A minibinder for a putative pre-16S rRNA nuclease

Our target is a putative pre-16S rRNA nuclease from Planctomycetota, possibly a single domain of it: MATARFIGIDYGVRRIGVAVADAETRIAVPLATLNGRNDVTRDARAMADLGEREAAGSFVVGLPLNMDGSDSLQTTLTRRFAAELERLSGRPVHLHDERLSSFAAEGVMDEAGVRTRDRKGLADRIAAQKILQAFLDAGS

Our starting design is a 78-residue minibinder: DEEEEEEEEEKLEDFLAFLKLIFNNMRDAKRDDEPREELEDLRNAFYSLLDEYAGVPADEEARALIRKIAEAFDEYLQ

The two are predicted to dock like this:
């Protein structure tokens, strides 16, 4: 299909940040935050369903490597999530090295006056946006 | 103190969520006969979780999950 939208994902144990970009604009915007379900298949299913609703052609998942490039706890879980998402969605899933995309979401929220309790979900969506935007910028 | 208390509660919630996720991933990996390396990676992730969260007072639910996960890895990776 010609609707090659990209879904960017910041996979976390309790919250999953989501961003979206149209292939034509290649501008990532925050979309949603999903609750983690403590189960990789359930997390991946929820994301595959969201991707279908958003007409996703592919997914971009941030890969949270340690600064020395080794896998962390979160890296291990993220790789397993990405594999399951590809299996369930039938769409390509790209892993994007997060060490290349640093931005302090808390600083942005402080300037905007976002309340502390609202920051977690917003921070997750902003992280997903930055992951997706960096991936798209590298593909130019 | 209220902000500190919220941070401590959130860290315990994260710890419990990670434990549940590791437990479910371990169970799935064994059920699906995944390569031994996948179980070893999950065990390393479990050890990393315990190390990173060593300062968090574990409640009864967390202690029970830790025991189940540890016992399962001992059995699966003999």
């Amino acid at each position: 299909m010609a609707t090659a939208r990209f879904i960017g994902i910041d996979y976390g144990v309790r919250r999953i940040g989501v961003a979206v970009a149209d292939a034509e604009t290649r501008i990532a915007v925050p979309l949603a935050t999903l609750n983690g379900r403590n189960d990789v298949t359930r997390d991946a299913r929820a994301m595959a369903d969201l991707g279908e609703r958003e007409a996703a052609g592919s997914f971009v998942v941030g890969l949270p490597l340690n600064m020395d490039g080794s896998d962390s706890l979160q890296t291990t879980l993220t790789r397993r999530f990405a594999a399951e998402l590809e299996r369930l969605s039938g769409r390509p899933v790209h892993l994007h090295d997060e060490r290349l995309s640093s931005f302090a979401a808390e600083g942005v929220m402080d300037e905007a006056g976002v309340r502390t309790r609202d920051r977690k979900g917003l921070a997750d969506r902003i992280a997903a946006q930055k992951i997706l935007q960096a991936f798209l910028d590298a593909g130019s | 103190d209220e902000e500190e208390e919220e941070e401590e509660e959130e860290k315990l919630e994260d710890f419990l969520a990670f434990l549940k996720l590791i437990f479910n991933n371990m169970r799935d990996a064994k059920r699906d006969d995944e390569p031994r390396e996948e179980l070893e990676d999950l065990r390393n992730a479990f050890y990393s979780l315990l190390d990173e969260y060593a300062g968090v007072p574990a409640d009864e639910e967390a202690r029970a999950l830790i025991r189940k996960i540890a016992e399962a890895f001992d059995e699966y990776l003999q």

The site on the target combines loop residues V13, R14, N38 and D39, strand residues Y11 and R15, and helical residues V40, T41, L73, Q74, T76, L77, R80 and K120. The binder meets it with its first two helices and the loop between them. Every structure and every change in binding here is computed, and none has been confirmed by measurement. We compare each mutant with the current lead, which at first is the starting design.

We begin with E34Q. Should it be adopted, the target is predicted to be held far more weakly. E34, in the binder's loop, forms a salt bridge with target R80. Glutamine has nearly the same shape but no charge, and the mutant has no reliable pose, which suggests that the charge matters.

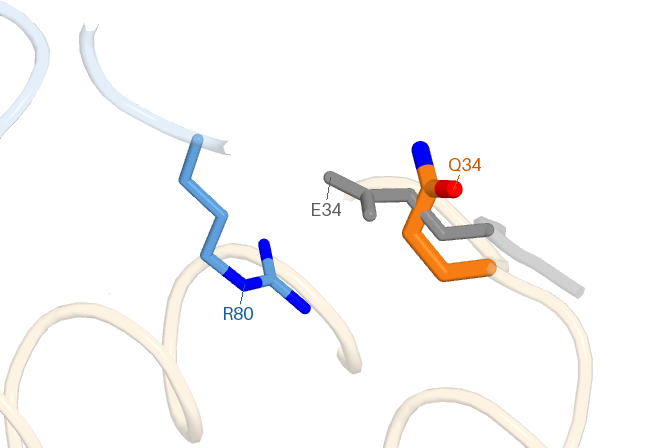
E34Q near target R80, with the old side chain in gray, the new one in orange and target residues in blue. Throughout, dashed lines are the polar contacts of just the one model drawn; the text counts only contacts that most of the models share.

The F18A variant loses predicted affinity. From the binder's first helix, F18 lies against target V13, L73 and L77. Alanine keeps only V13, and although binder L21 now touches V13 too, that apparently cannot replace a ring covering the hydrophobic patch.

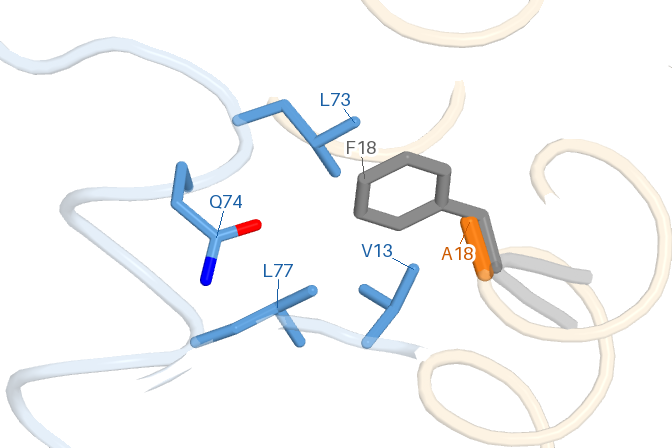
F18A with target V13, L73, Q74 and L77.

At a quick look, L49F seems to hurt predicted binding badly. L49, on the binder's second helix, rests against target L73. Phenylalanine is also hydrophobic, yet no dependable pose emerges. Its larger, rigid ring may not fit here.

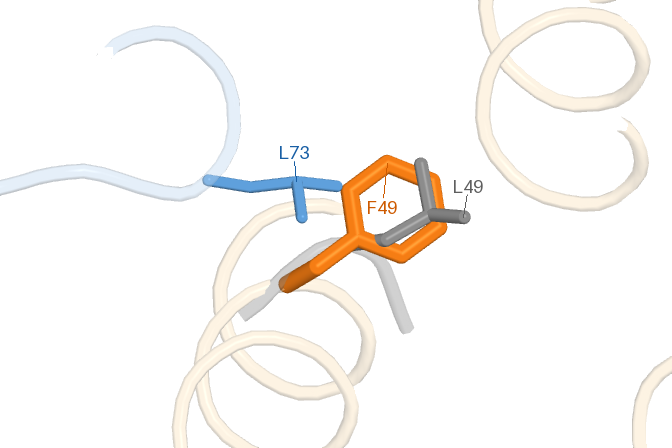
L49F beside target L73.

With L21V, binding is expected to fall far below that of the current lead. L21, on the first helix, touches target N38, D39 and L77. The shorter valine keeps N38 and L77 and trades D39 for V13, while binder N25 loses its backbone hydrogen bond to target R80. The cost may lie partly in that disturbance one helical turn away.

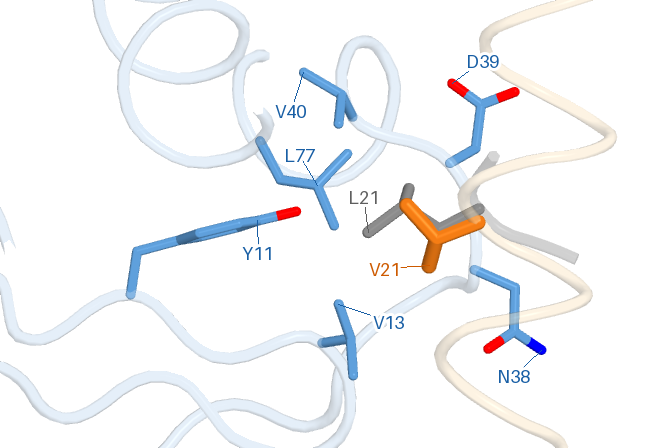
L21V among target Y11, V13, N38, D39, V40 and L77.

If we adopt D28F, the modelled hold on the target is much weaker. D28, on the first helix, sits close to target D39, another negative charge. Phenylalanine removes that likely repulsion, but the complex can no longer be placed with confidence. The contacts don't explain why, though a bulky ring may suit this polar spot poorly.

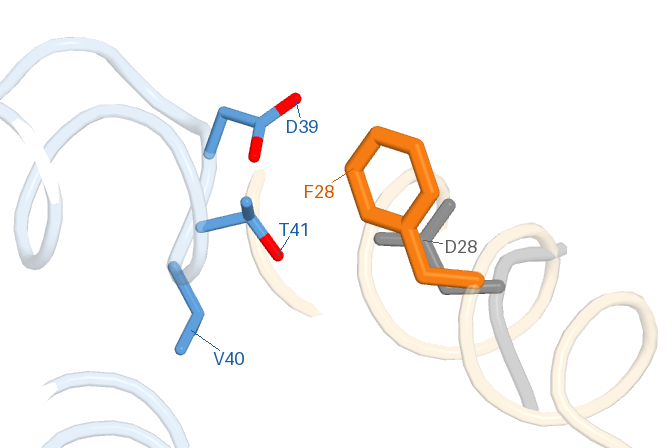
D28F near target D39, V40 and T41.

The S48D variant roughly keeps its predicted affinity. S48, on the second helix, has no consistent contact with the target, and aspartate only grazes target L73. The position seems peripheral enough to tolerate a charge. We do not carry the mutation forward.

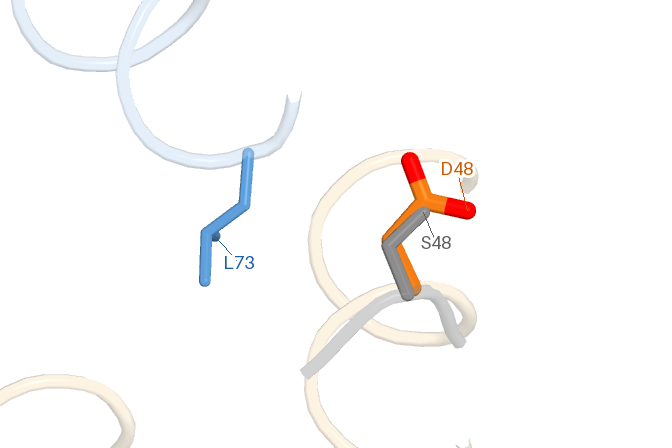
S48D beside target L73.

A quick pass on I22Y points to a large loss in predicted binding. I22, on the first helix, just brushes target L73 and L77. Tyrosine instead lies against target V13 and R14 and hydrogen bonds to N38, but the binder has taken a different pose. The larger side chain probably does not fit the original arrangement, and its new contacts do not compensate.

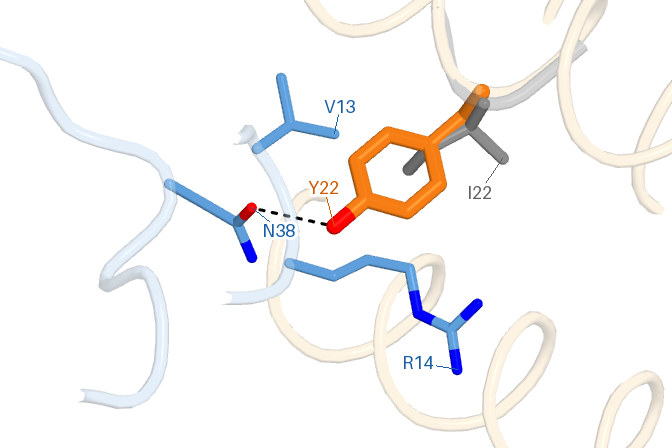
I22Y with target V13, R14 and N38, the old binder laid onto the new pose.

With E13H, we expect binding to decrease relative to the current lead. E13, on the first helix, both packs against target R14 and forms a salt bridge with it. Histidine keeps the packing, and binder D14 adds some of its own, but the salt bridge from position 13 is gone. Contact alone seems a poor substitute for opposite charges.

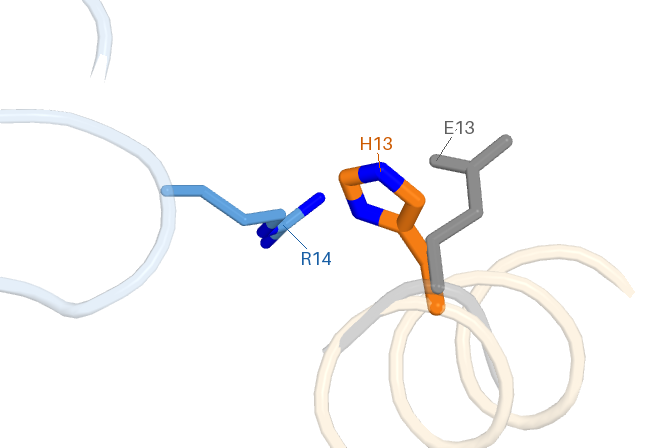
E13H beside target R14.

Should we take N25D, the target is predicted to be held far less tightly. N25, on the first helix, touches target V40 and R80 and hydrogen bonds to R80, including through the backbone. Aspartate might seem a natural partner for that arginine, but the binder changes pose and D25 pairs with target R14 instead. Perhaps another acid is unwelcome where binder E34 and E38 already engage R80.

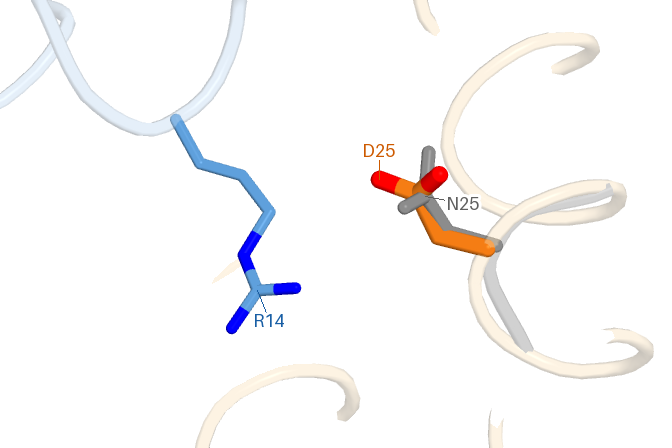
N25D with target R14, the old binder laid onto the new pose.

The A17G variant holds about the same computed affinity. A17, on the first helix, rests on target V13, whereas glycine only skims V13 and N38. The methyl group appears to add little here, and the current lead keeps its alanine.

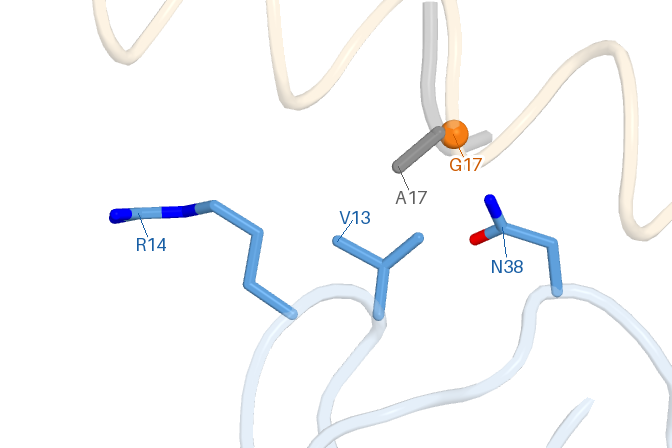
A17G near target V13, R14 and N38.

On a quick pass, E34S seems very damaging to modelled binding. Serine replaces the loop glutamate that pairs with target R80, and no trustworthy pose results. A short neutral side chain thus fares like the longer glutamine, strengthening the inference that this position needs its negative charge.

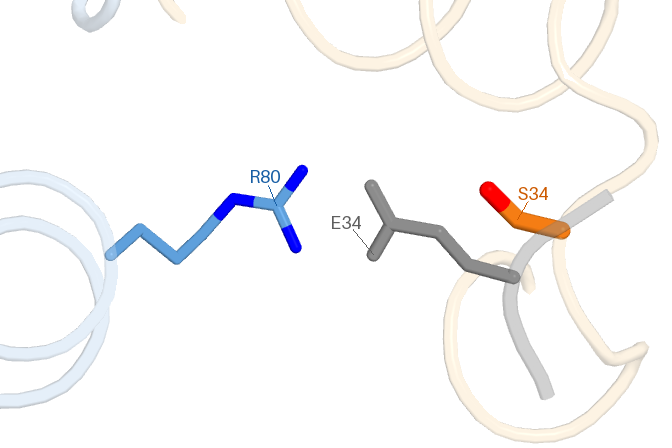
E34S near target R80.

Once we consider L42Q, binding is expected to drop well below that of the current lead. L42, on the second helix, packs against target R80, and with glutamine the binder finds no convincing pose. Arginine has a hydrocarbon stalk as well as a charged tip, so a nonpolar neighbor can suit it. Leucine may also help hold the binder's helices together.

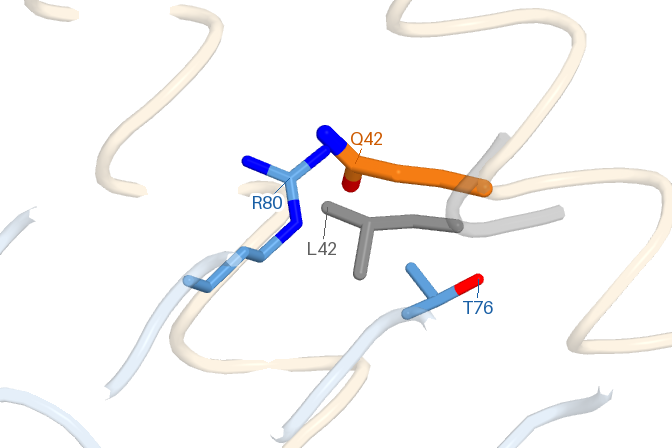
L42Q with target T76 and R80.

If N25S is adopted, the target is predicted to be held more tightly. Serine still packs against target R80, though it gives up the asparagine's hydrogen bonds and its contact with V40. Meanwhile, binder L21 gains contacts with target V13 and V40. A small, uncharged residue may let the first helix settle more snugly. This mutant becomes the current lead, and we build on it.

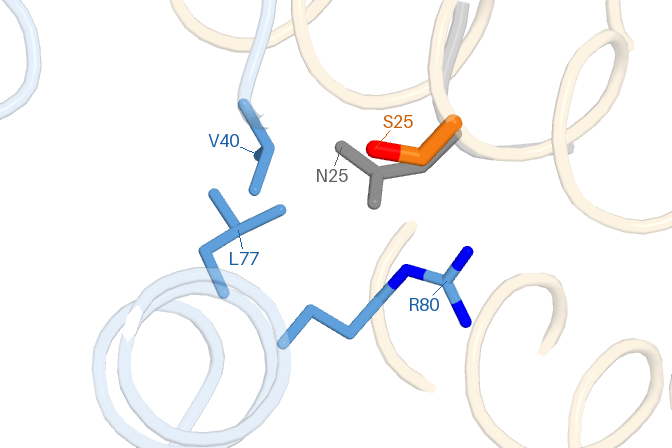
N25S with target V40, L77 and R80.

The A45L variant loses a great deal of predicted affinity. A45, on the second helix, touches target T76, and leucine reaches L73 and L77 as well. Elsewhere, however, binder L21 loses target D39, S25 loses its packing on R80, and the salt bridge from E34 to R80 breaks. The extra bulk seems to act as a wedge.

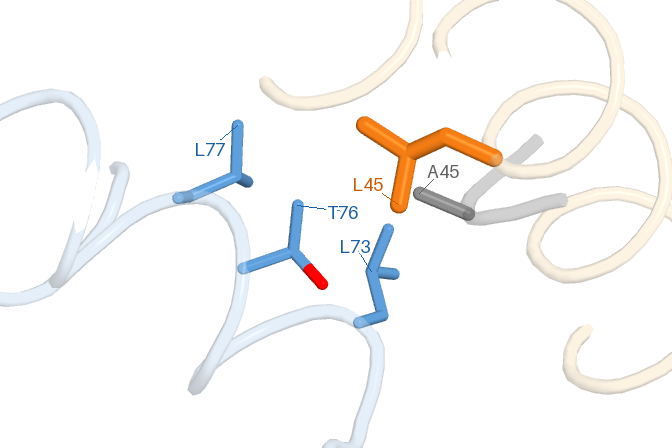
A45L with target L73, T76 and L77.

A quick look at E13K suggests much poorer binding in the model. Where glutamate packs and pairs with target R14, lysine makes no lasting contact with the target. Histidine already forfeits the salt bridge, and lysine probably adds repulsion between positive charges.

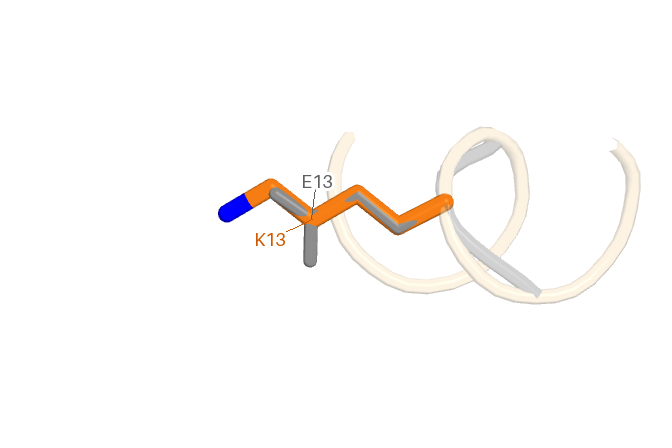
E13K, with the old binder laid onto the new pose and no target residue close enough to draw.

With E9D, binding is expected to stay about level with the current lead. Neither residue at this first-helix position makes a stable contact with the target, so shortening the side chain while keeping its charge plausibly matters little. We keep E9.

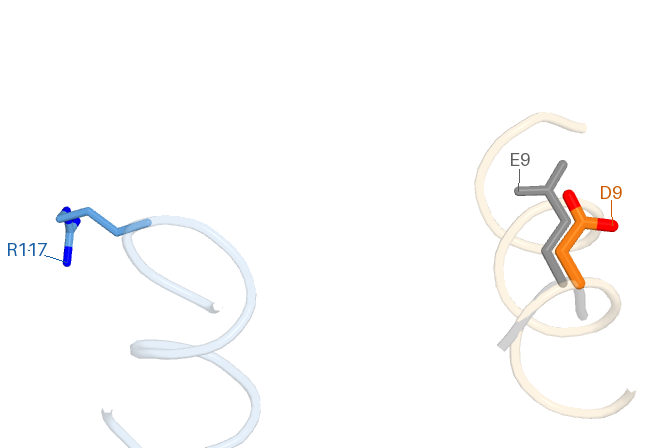
E9D with target R117.

Should L21V be adopted now, alongside S25, the target is predicted to be held more tightly. In the current lead, L21 touches target V13, N38, D39, V40 and L77. Valine lets go of D39 and V40, but binder E10 gains a backbone hydrogen bond to target R14, and A17 now packs against R14. The same mutation is far worse alongside N25, so its value depends on its neighbor. Perhaps the two smaller residues together let the helix sit closer to the R14 loop. This mutant becomes the current lead.

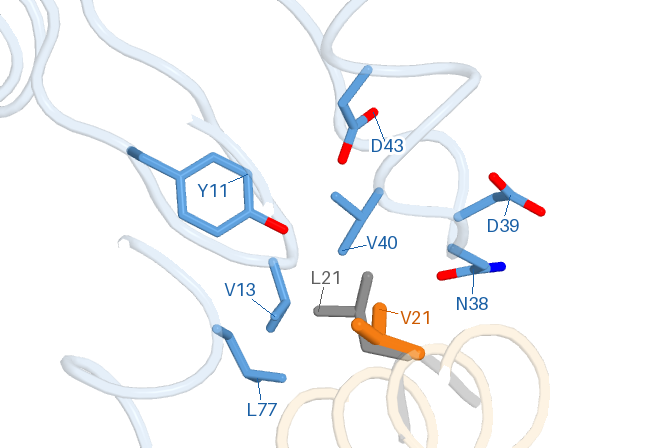
L21V in the S25 background, among target Y11, V13, N38, D39, V40, D43 and L77.

The best design overall is therefore L21V+N25S, predicted to bind far better than the starting design: DEEEEEEEEEKLEDFLAFLKVIFNSMRDAKRDDEPREELEDLRNAFYSLLDEYAGVPADEEARALIRKIAEAFDEYLQ

Its interface is modelled with confidence, and includes a backbone hydrogen bond between binder S25 and target R80.

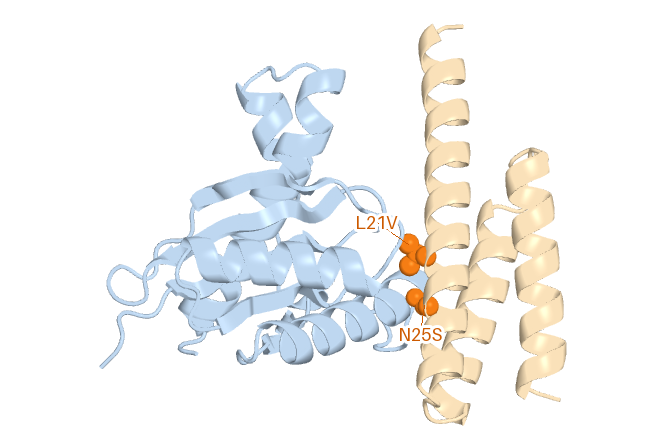
The whole final complex, with the target in pale blue, the binder in pale orange and the mutated side chains V21 and S25 as orange spheres.

So what does this target want? The predictions favor acids facing its arginines: glutamate at binder position 34 for target R80, and at position 13 for target R14. Binder E38 and D14 add salt bridges to those same arginines, and E10 pairs with target K120, although these positions remain untested.

They also favor hydrophobic side chains of the appropriate size. That means a large ring at binder position 18 over target V13, L73 and L77, leucine at 42 against R80, leucine at 49 against L73, and a small alanine at 45 by T76. On the first helix, they prefer a small, neutral serine at 25, with valine at 21 once that serine is present. Positions 9, 17 and 48 tolerate the substitutions tried.

Finally, the predictions argue against removing the negative charge at binder positions 13 or 34, introducing one at 25, making 42 polar, or adding bulk at 22, 28, 45 or 49. They favor side chains that let the whole interface fit together, even when a larger residue would touch more of the target.